# Pairing a minibinder with a bacterial Aha1 family protein

An exposed β-strand beside a helix poses a double chemical problem: a partner must satisfy the strand's backbone hydrogen bonds while fitting its side chains among nonpolar and charged neighbours. The target offering this site is a bacterial Activator of Hsp90 ATPase 1 (Aha1) family protein, or possibly one domain of it.

Target sequence: MKVPFDRAWAFLTDPTSLHLWTVDFALAPPEPRGDTFRVRTPRGELDLFIRADHDTGVIDFHFGRDGQYRCSPSRLFRTGDGVLYIFTQFEPPGAAPGLFETLVENVRKELQILKSVLESQ

Starting minibinder, 86 residues long: DDDDDFLFFLSLLLRLIDDDDDKDAVEQAKKIYDEIAEYFRSSGRFSPFPSFEDGILTVRFESSSSSSPKNRPLRAVIFIFLIRKK

Computed backbone of the complex, before any changes:
Amino acid sequence: MKVPFDRAWAFLTDPTSLHLWTVDFALAPPEPRGDTFRVRTPRGELDLFIRADHDTGVIDFHFGRDGQYRCSPSRLFRTGDGVLYIFTQFEPPGAAPGLFETLVENVRKELQILKSVLESQ
Amino acid sequence: DDDDDFLFFLSLLLRLIDDDDDKDAVEQAKKIYDEIAEYFRSSGRFSPFPSFEDGILTVRFESSSSSSPKNRPLRAVIFIFLIRKK
């Protein structure tokens, strides 16, 4: 039923799977809250919505607090024997010293977890 | 040339899979790199720094101050990662 692209797409665009692959971030399955999801993190709760377009491979993660959102954009593309995933981490405005380096290292770990999840059958 | 380095590392990543099937993926990755690079060029000077480790191609973008001792760097990292069928 699912091909590798469709498995990756379903996993990445399901907000309730966030805790399965994110590092030092989603502590539990995100809980639905109207049009968004509530994400419990070690640094407090965030609101999440995912803007996705299956035809273009767009998966944009919007995390917010008090109605102010930041976007972590990503793209998913077919390859001949799998998928290519592209994720962009921007430094948050006003980030405390060291935070950006932590976010970057965490993304690297998250991608390895994602690979393990999607390669297991 | 930093753009040539990026394309070289991207081609190394894609040699782990069928080259002919990956032309669309390569072009899409280059398009995303170009969009981010243009954002940083329009904001000032920048230095992309590509690297390839553990199957992940990363490109760091950092704006450098050209004139101000108190410029805060604007930074981003693009991660490009192949997930393939077993």
């Amino acid at each position: 039923m699912k091909v590798p692209f469709d498995r990756a797409w379903a996993f990445l665009t399901d907000p309730t799977s966030l805790h399965l692959w994110t590092v030092d971030f989603a502590l539990a399955p995100p809980e639905p809250r109207g049009d968004t999801f509530r994400v419990r993190t070690p640094r407090g709760e965030l609101d999440l919505f995912i803007r996705a377009d299956h035809d273009t491979g767009v998966i944009d993660f919007h995390f917010g607090r008090d109605g102010q959102y930041r976007c972590s954009p990503s793209r998913l593309f077919r390859t001949g024997d799998g998928v290519l995933y592209i994720f962009t981490q921007f430094e948050p405005p006003g980030a405390a010293p060291g935070l950006f380096e932590t976010l970057v290292e965490n993304v690297r770990k998250e991608l390895q977890i994602l690979k393990s999840v999607l390669e297991s059958q | 040339d930093d753009d040539d380095d990026f394309l070289f590392f991207l081609s190394l990543l894609l040699r782990l899979i069928d080259d002919d099937d990956d032309k669309d993926a390569v072009e899409q990755a280059k398009k995303i790199y170009d969009e981010i690079a243009e954002y940083f060029r329009s904001s000032g000077r920048f230095s992309p720094f590509p690297s390839f480790e553990d199957g992940i191609l990363t490109v760091r973008f950092e704006s450098s101050s050209s004139s101000s001792p108190k410029n805060r760097p604007l930074r981003a990292v693009i991660f490009i990662f192949l997930i393939r069928k077993k």

All structures and outcomes here come from computation, and none from experiment. In the starting model, the binder's third strand, from R75 to I83, pairs with the target's backbone from E91 to V83. Each trial makes its swaps in the best design so far, and they are carried forward only where stated.

## Trial 1

The binder's L13, in its first helix, grazes target L84, and its loop residue P73 grazes target E91. Are L13→P and P73→K predicted to make this a weaker binder?

Yes, a weaker one in the model. P13 has no stable contact, while K73 still grazes E91. The binder shifts, its D22 losing target T79 and G80 as its I78 meets target T88. Proline may disrupt the helix, though neither swap is tested alone.

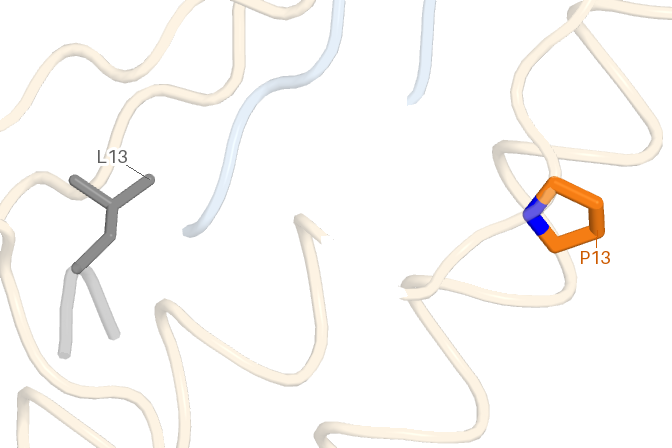
L13→P, with the old binder overlaid on the new pose, the old side chain gray and the new orange; target residues, blue in close-ups, are too distant to appear. The close-ups each come from a single predicted structure, whose polar contacts are dashed; the description keeps to bonds found in a majority of the models.

## Trial 2

Binder A25, in the second helix, lightly touches target R78 and L84, while binder D54, in a loop, makes a backbone hydrogen bond to target Q112. Do A25→Q and D54→F improve predicted binding, or are they a liability?

Neither; the pair is computed to be neutral. In a shifted pose, Q25 rests on target F90 and F54 on target Q112 and K115. Binder V26 gains contacts while binder D22 and I56 lose some, so the changes may cancel.

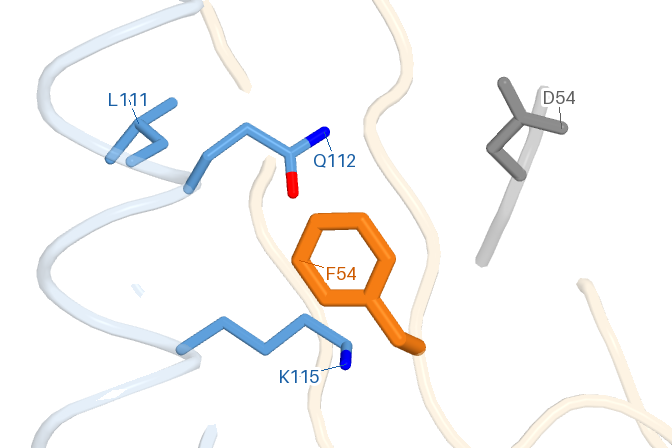
D54→F beside target L111, Q112 and K115, with the old binder overlaid on the new pose.

## Trial 3

Binder A25 only skims target R78 and L84, whereas I80, in the third strand, sits against target L84 and I86. Do A25→I and I80→A strengthen the binder's modelled hold?

No, predicted binding stays roughly where it was. I25 reaches target F77 and T79, A80 keeps only faint contact, and binder D22 leaves target T79 and G80. Nonpolar bulk added at one position may offset its removal at the other.

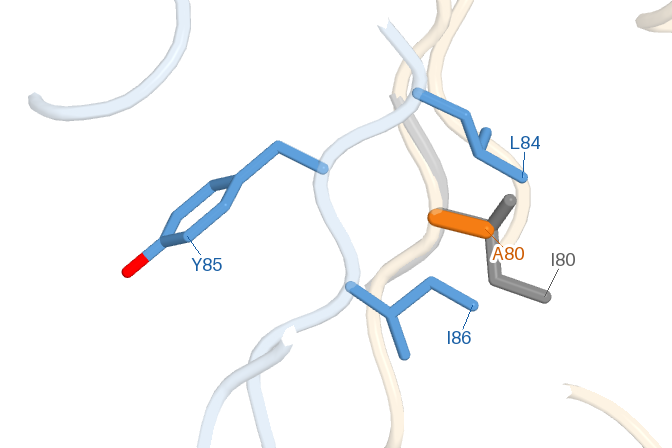
I80→A opposite target L84, Y85 and I86.

## Trial 4

K86, the binder's last residue, has no lasting contact with the target. Say what K86→A does to the predicted interaction.

Nothing notable; the modelled interaction holds. A86 is equally detached, which probably explains the tolerance, although binder I56 slips off target R108.

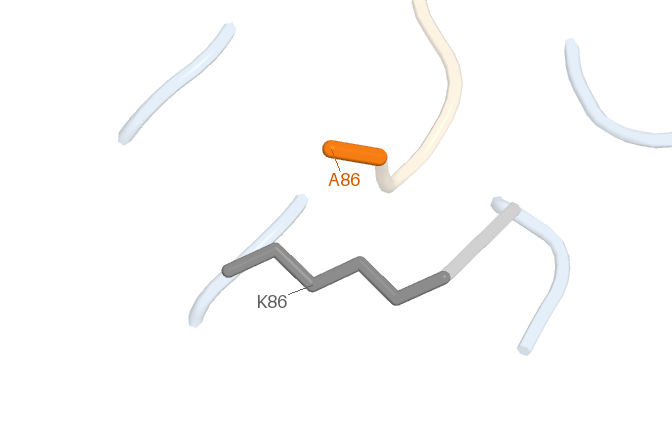
K86→A, with the old binder overlaid on the new pose and no target residue nearby.

## Trial 5

Binder I78, in the third strand, brushes target I86, F87 and T88. Is I78→L expected to make this a weaker binder?

No, a stronger one is predicted, and L78 joins the best design so far. Leucine brushes the same residues, so the contacts do not explain the gain.

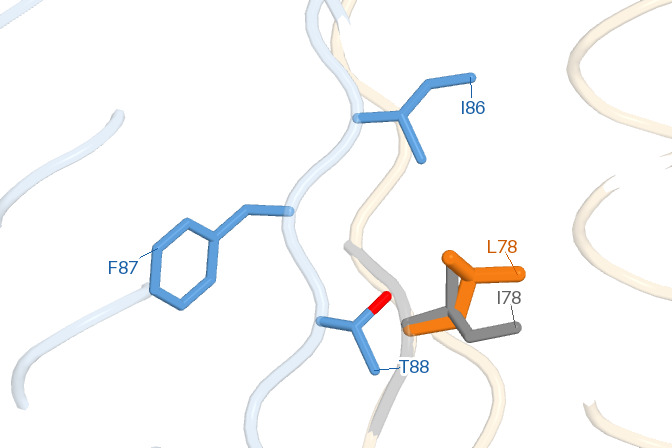
I78→L beside target I86, F87 and T88.

## Trial 6

In the third strand, binder F79 pairs its backbone with target F87 and nestles among target F87, V104, V107, R108 and L111. Binder L82 lies against target T79 and L84. Do F79→I and L82→F improve computed binding, or are they a liability?

They are a severe predicted liability, and the binder can no longer be placed reliably on the target. Isoleucine may underfill the space of the F79 ring, or the new ring at 82 may crowd the strand's other face; this trial cannot separate the two.

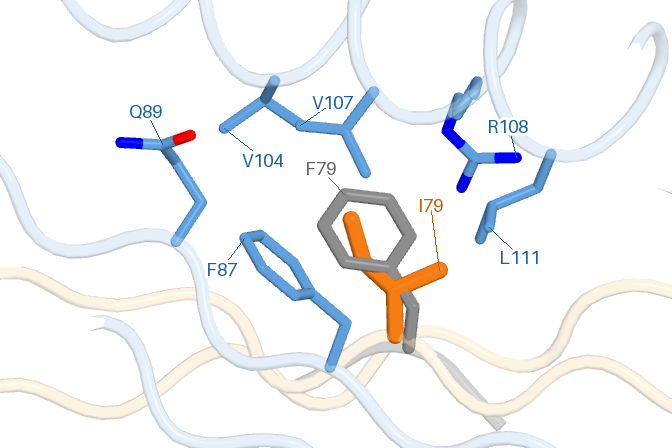
F79→I with target F87, Q89, V104, V107, R108 and L111.

## Trial 7

Binder I83 ends the third strand, pairing with the backbone of target V83 and leaning on target V83, L114, K115 and L118. Does I83→N strengthen the predicted hold?

No, computed binding gets far weaker. N83 keeps the backbone pairing but packs against L118 alone. Binder F79 also loses its packing with target F87, among other rearrangements. A polar amide is probably a poor fit for this largely nonpolar patch.

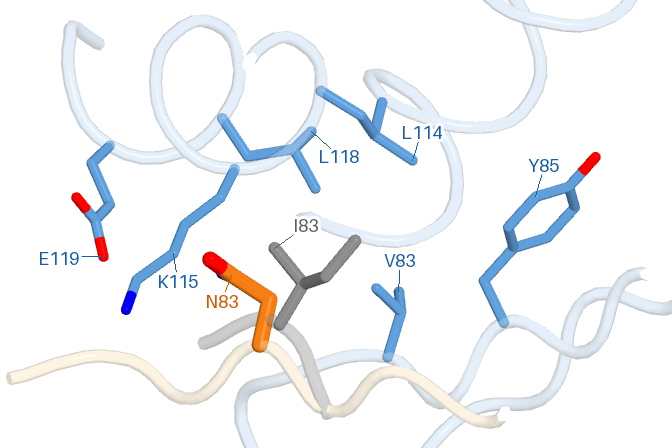
I83→N among target V83, Y85, L114, K115, L118 and E119.

## Trial 8

Binder I80 lies across target L84 and I86. Say what I80→T does to the modelled interaction.

Very little; the interaction is predicted to hold. T80 keeps only L84. Elsewhere, binder R84 gains a backbone hydrogen bond to target E119, and binder E53 loses a salt bridge to target R108. Threonine is β-branched like isoleucine and suits a strand, which may soften the change.

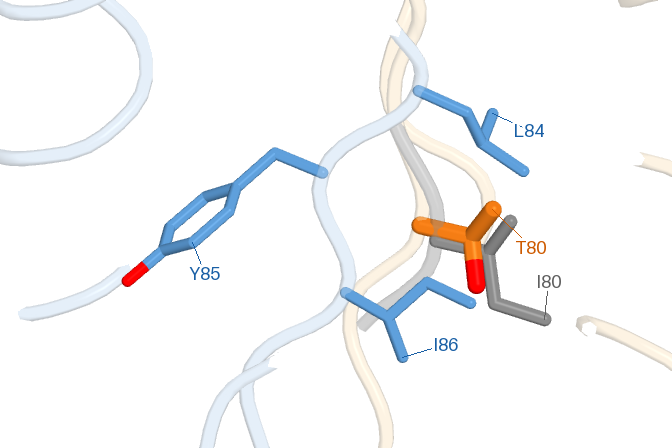
I80→T opposite target L84, Y85 and I86.

## Trial 9

Binder F81, in the third strand, pairs with the backbone of target Y85 and presses on target L111 and K115. Is F81→I predicted to make this a weaker binder?

No, a stronger one in the model, and I81 is carried forward. It keeps the pairing and L111, while binder L82 and R84 gain backbone hydrogen bonds to target K115 and E119, respectively. The smaller, strand-favouring side chain may let this segment settle against the target's helix, outweighing contacts lost by binder E53 and I56.

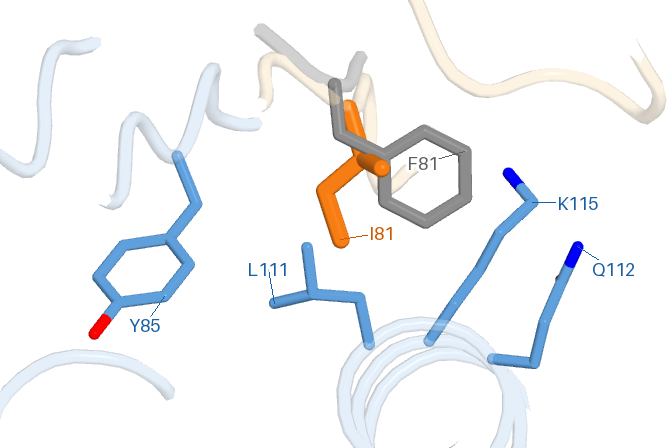
F81→I beside target Y85, L111, Q112 and K115.

## Trial 10

Binder L14, in the first helix, just reaches target T79 and L84, and P48, in the first strand, has no stable contact. Do L14→M and P48→V improve predicted binding, or are they a liability?

They improve predicted binding, and both enter the best design so far. Neither new residue holds a target contact, but binder I17 gains target L84 as binder D21 leaves target R78 and T79. The benefit may be indirect, since valine suits a strand better than proline, but neither swap can take the credit alone.

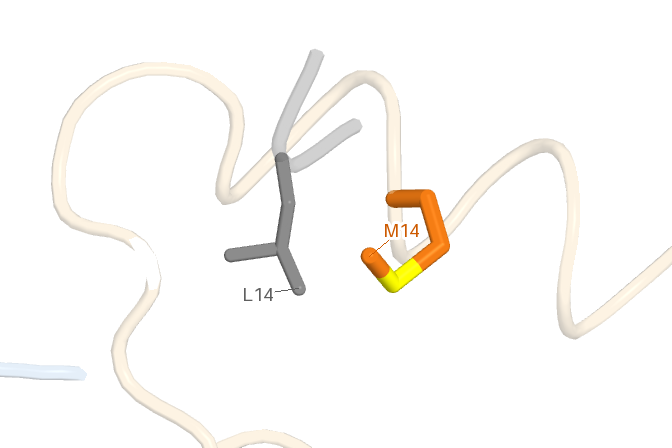
L14→M, with the old binder overlaid on the new pose and no target residue in range.

## Trial 11

Binder Q28, in the second helix, rests on target F77. Does Q28→R strengthen the binder's computed hold?

No, predicted binding gets much weaker. R28 still rests on F77, so the contacts leave the loss unexplained. One possibility is that the new positive charge sits poorly near target R78.

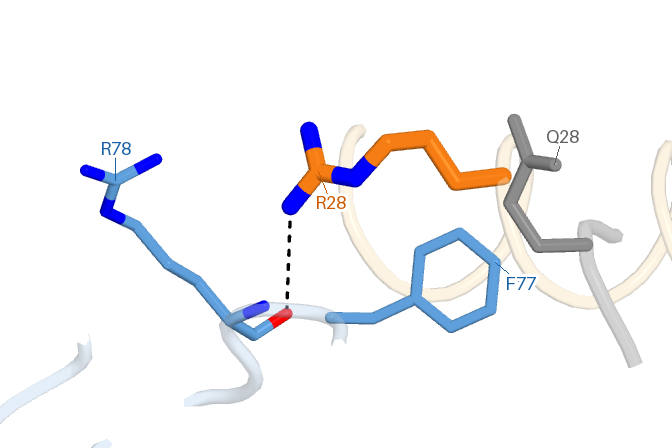
Q28→R beside target F77 and R78.

## Trial 12

One helical turn along, binder I32 touches target R75, F77 and I86. Say what I32→V does to the predicted interaction.

Nothing of note; it holds in the model. The shorter V32 retains only I86, and binder P73 loses target F90. A nonpolar contact with I86 may be enough here.

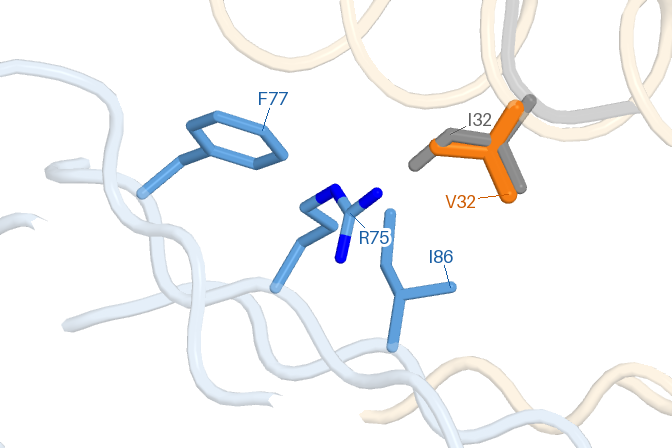
I32→V near target R75, F77 and I86.

## Trial 13

Binder D1 has no lasting target contact, while the binder's loop residue I17 leans on target L84. Are D1→N and I17→F expected to make this a weaker binder?

No, predicted binding is essentially unchanged. N1 stays free and F17 leans on L84, so the ring apparently does the same job as isoleucine.

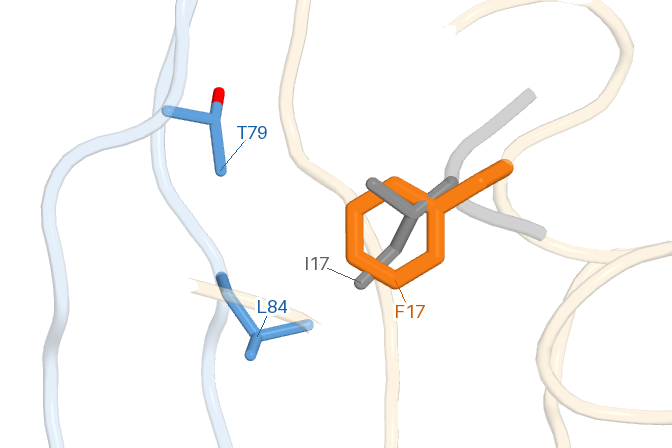
I17→F beside target T79 and L84.

## Trial 14

The best design so far still has I17 against target L84. Does I17→F alone improve modelled binding, or is it a liability?

Neither; it is predicted to be neutral. F17 again meets L84, though binder I32 loses target F77. This suggests that D1→N hides no sizeable effect in trial 13.

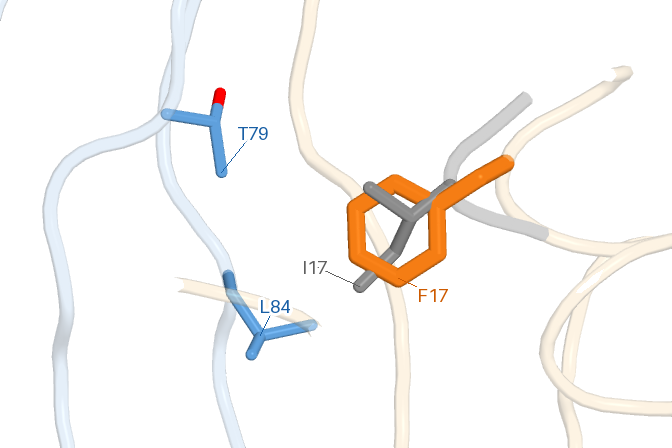
I17→F as a single swap, with target T79 and L84.

## Trial 15

Binder R15, in the first helix, makes no stable contact, whereas binder I83 now touches target V3, V83, L114, K115, L118 and E119. Do R15→S and I83→L strengthen the predicted hold?

No, computed binding stays about where it was. S15 is also free, and L83 keeps its backbone pairing while touching only V83 and K115. Set beside asparagine in trial 7, this suggests that nonpolar character matters more here than exact shape.

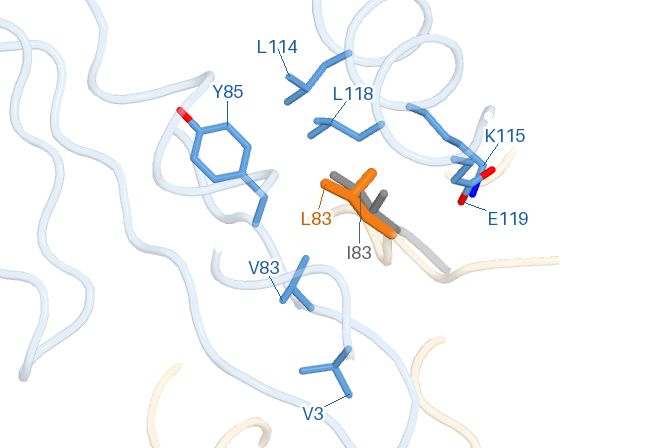
I83→L among target V3, V83, Y85, L114, K115, L118 and E119.

## Trial 16

Binder R75 opens the third strand, lying on target E91 and F100 and forming salt bridges with target E91 and E101. Binder V77 sits against target F100 and V104. Say what R75→Y and V77→W do to the computed interaction.

They are predicted to loosen it greatly. Both positions keep their backbone pairing and packing partners, but the salt bridges vanish, and binder I17, I36 and P73 lose contacts. The missing charge, tryptophan's bulk or both could be responsible.

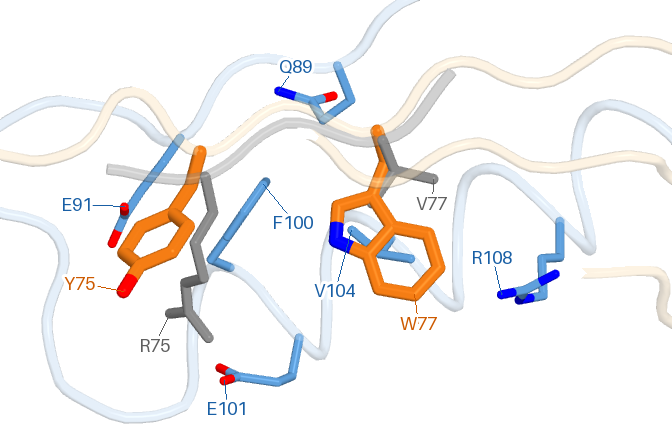
R75→Y and V77→W with target Q89, E91, F100, E101, V104 and R108.

## Trial 17

Binder I56, in the second strand, lies against target R108 and Q112, and binder A76, in the third, against target F90. Are I56→H and A76→V predicted to make this a weaker binder?

Yes, far weaker in the model. H56 touches target L111 and hydrogen-bonds to Q112, and V76 keeps F90. Binder M14 moves onto target R75 and F77 as binder Q28 and I32 lose their contacts there. Either swap may unseat the second helix, at a cost the new hydrogen bond does not repay.

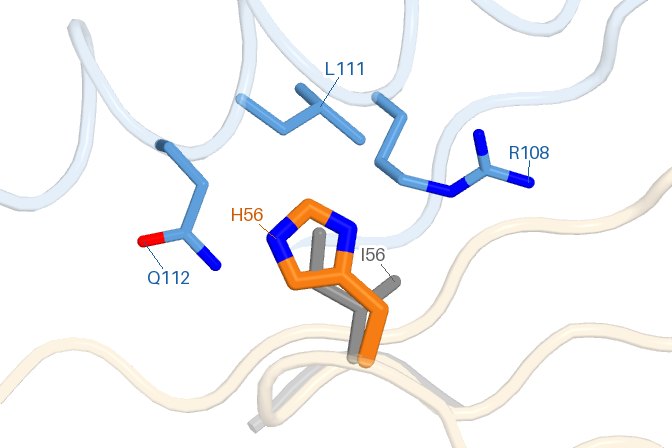
I56→H beside target R108, L111 and Q112.

## Trial 18

Binder R15 still has no steady partner on the target. Does R15→S alone improve predicted binding, or is it a liability?

Neither; the computed effect is neutral. S15 finds no partner either, so this position probably lies outside the interface, in keeping with trial 15.

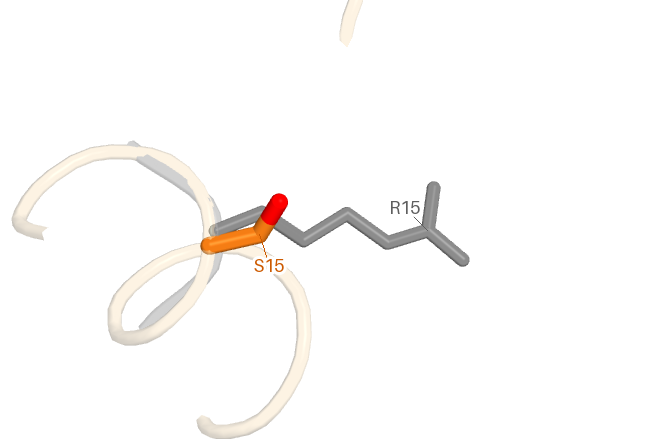
R15→S, with no target residue close enough to show.

## Trial 19

Binder P73, in the loop before the third strand, now rests on target F90. Does P73→Q strengthen the modelled hold?

No, predicted binding hardly moves. Q73 gives up F90 and merely skims target E91, suggesting that this loop contact contributes little.

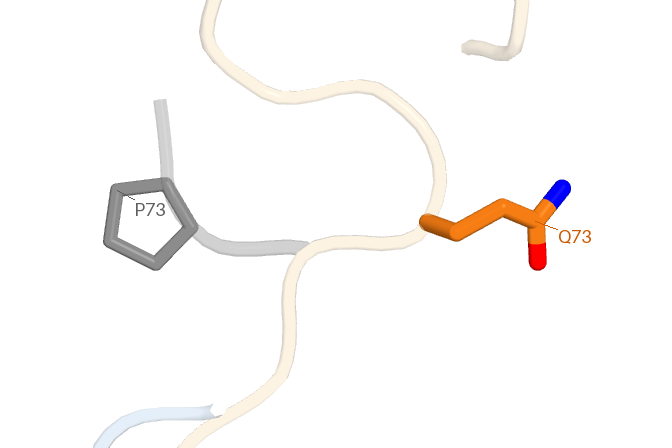
P73→Q, with the old binder overlaid on the new pose and no target residue near enough to draw.

## The final design

The best design overall comes from trial 10 and carries L14→M, P48→V, I78→L and F81→I. It is predicted to bind far better than the starting design, with a confidently modelled interface.

Final sequence: DDDDDFLFFLSLLMRLIDDDDDKDAVEQAKKIYDEIAEYFRSSGRFSVFPSFEDGILTVRFESSSSSSPKNRPLRAVLFIILIRKK

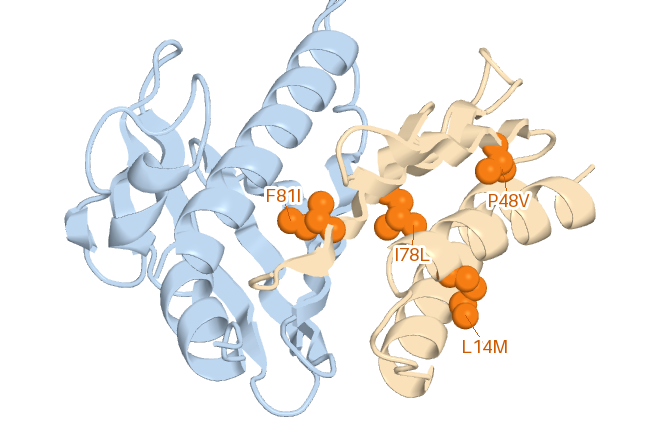
The whole final complex, with the target pale blue, the binder pale orange and side chains that differ from the start as orange spheres.

## What this target wants from a binder

The predictions favour a strand whose positions 75, 77, 79, 81 and 83 pair with the backbone of target E91, Q89, F87, Y85 and V83. Along it, the preferred design has arginine at 75 beside target E91 and E101, compact valine at 77 and phenylalanine at 79, although those positions are tested only in paired swaps. Isoleucine beats phenylalanine at 81, and 83 calls for a nonpolar side chain such as isoleucine or leucine.

On the binder strand's other face, leucine is favoured over isoleucine at 78, and 80 tolerates threonine. Binder Q28 and a nonpolar residue at 32 cover target F77 and I86, while binder I56 meets the target's helix. Binder M14 and V48 help as a pair, apparently indirectly.

The predictions argue against asparagine at binder position 83 and arginine at 28. They also disfavour combined swaps that put proline in the first helix, remove the ring at 79 while adding one at 82, drop the charge at 75 while enlarging 77, or pair histidine at 56 with valine at 76.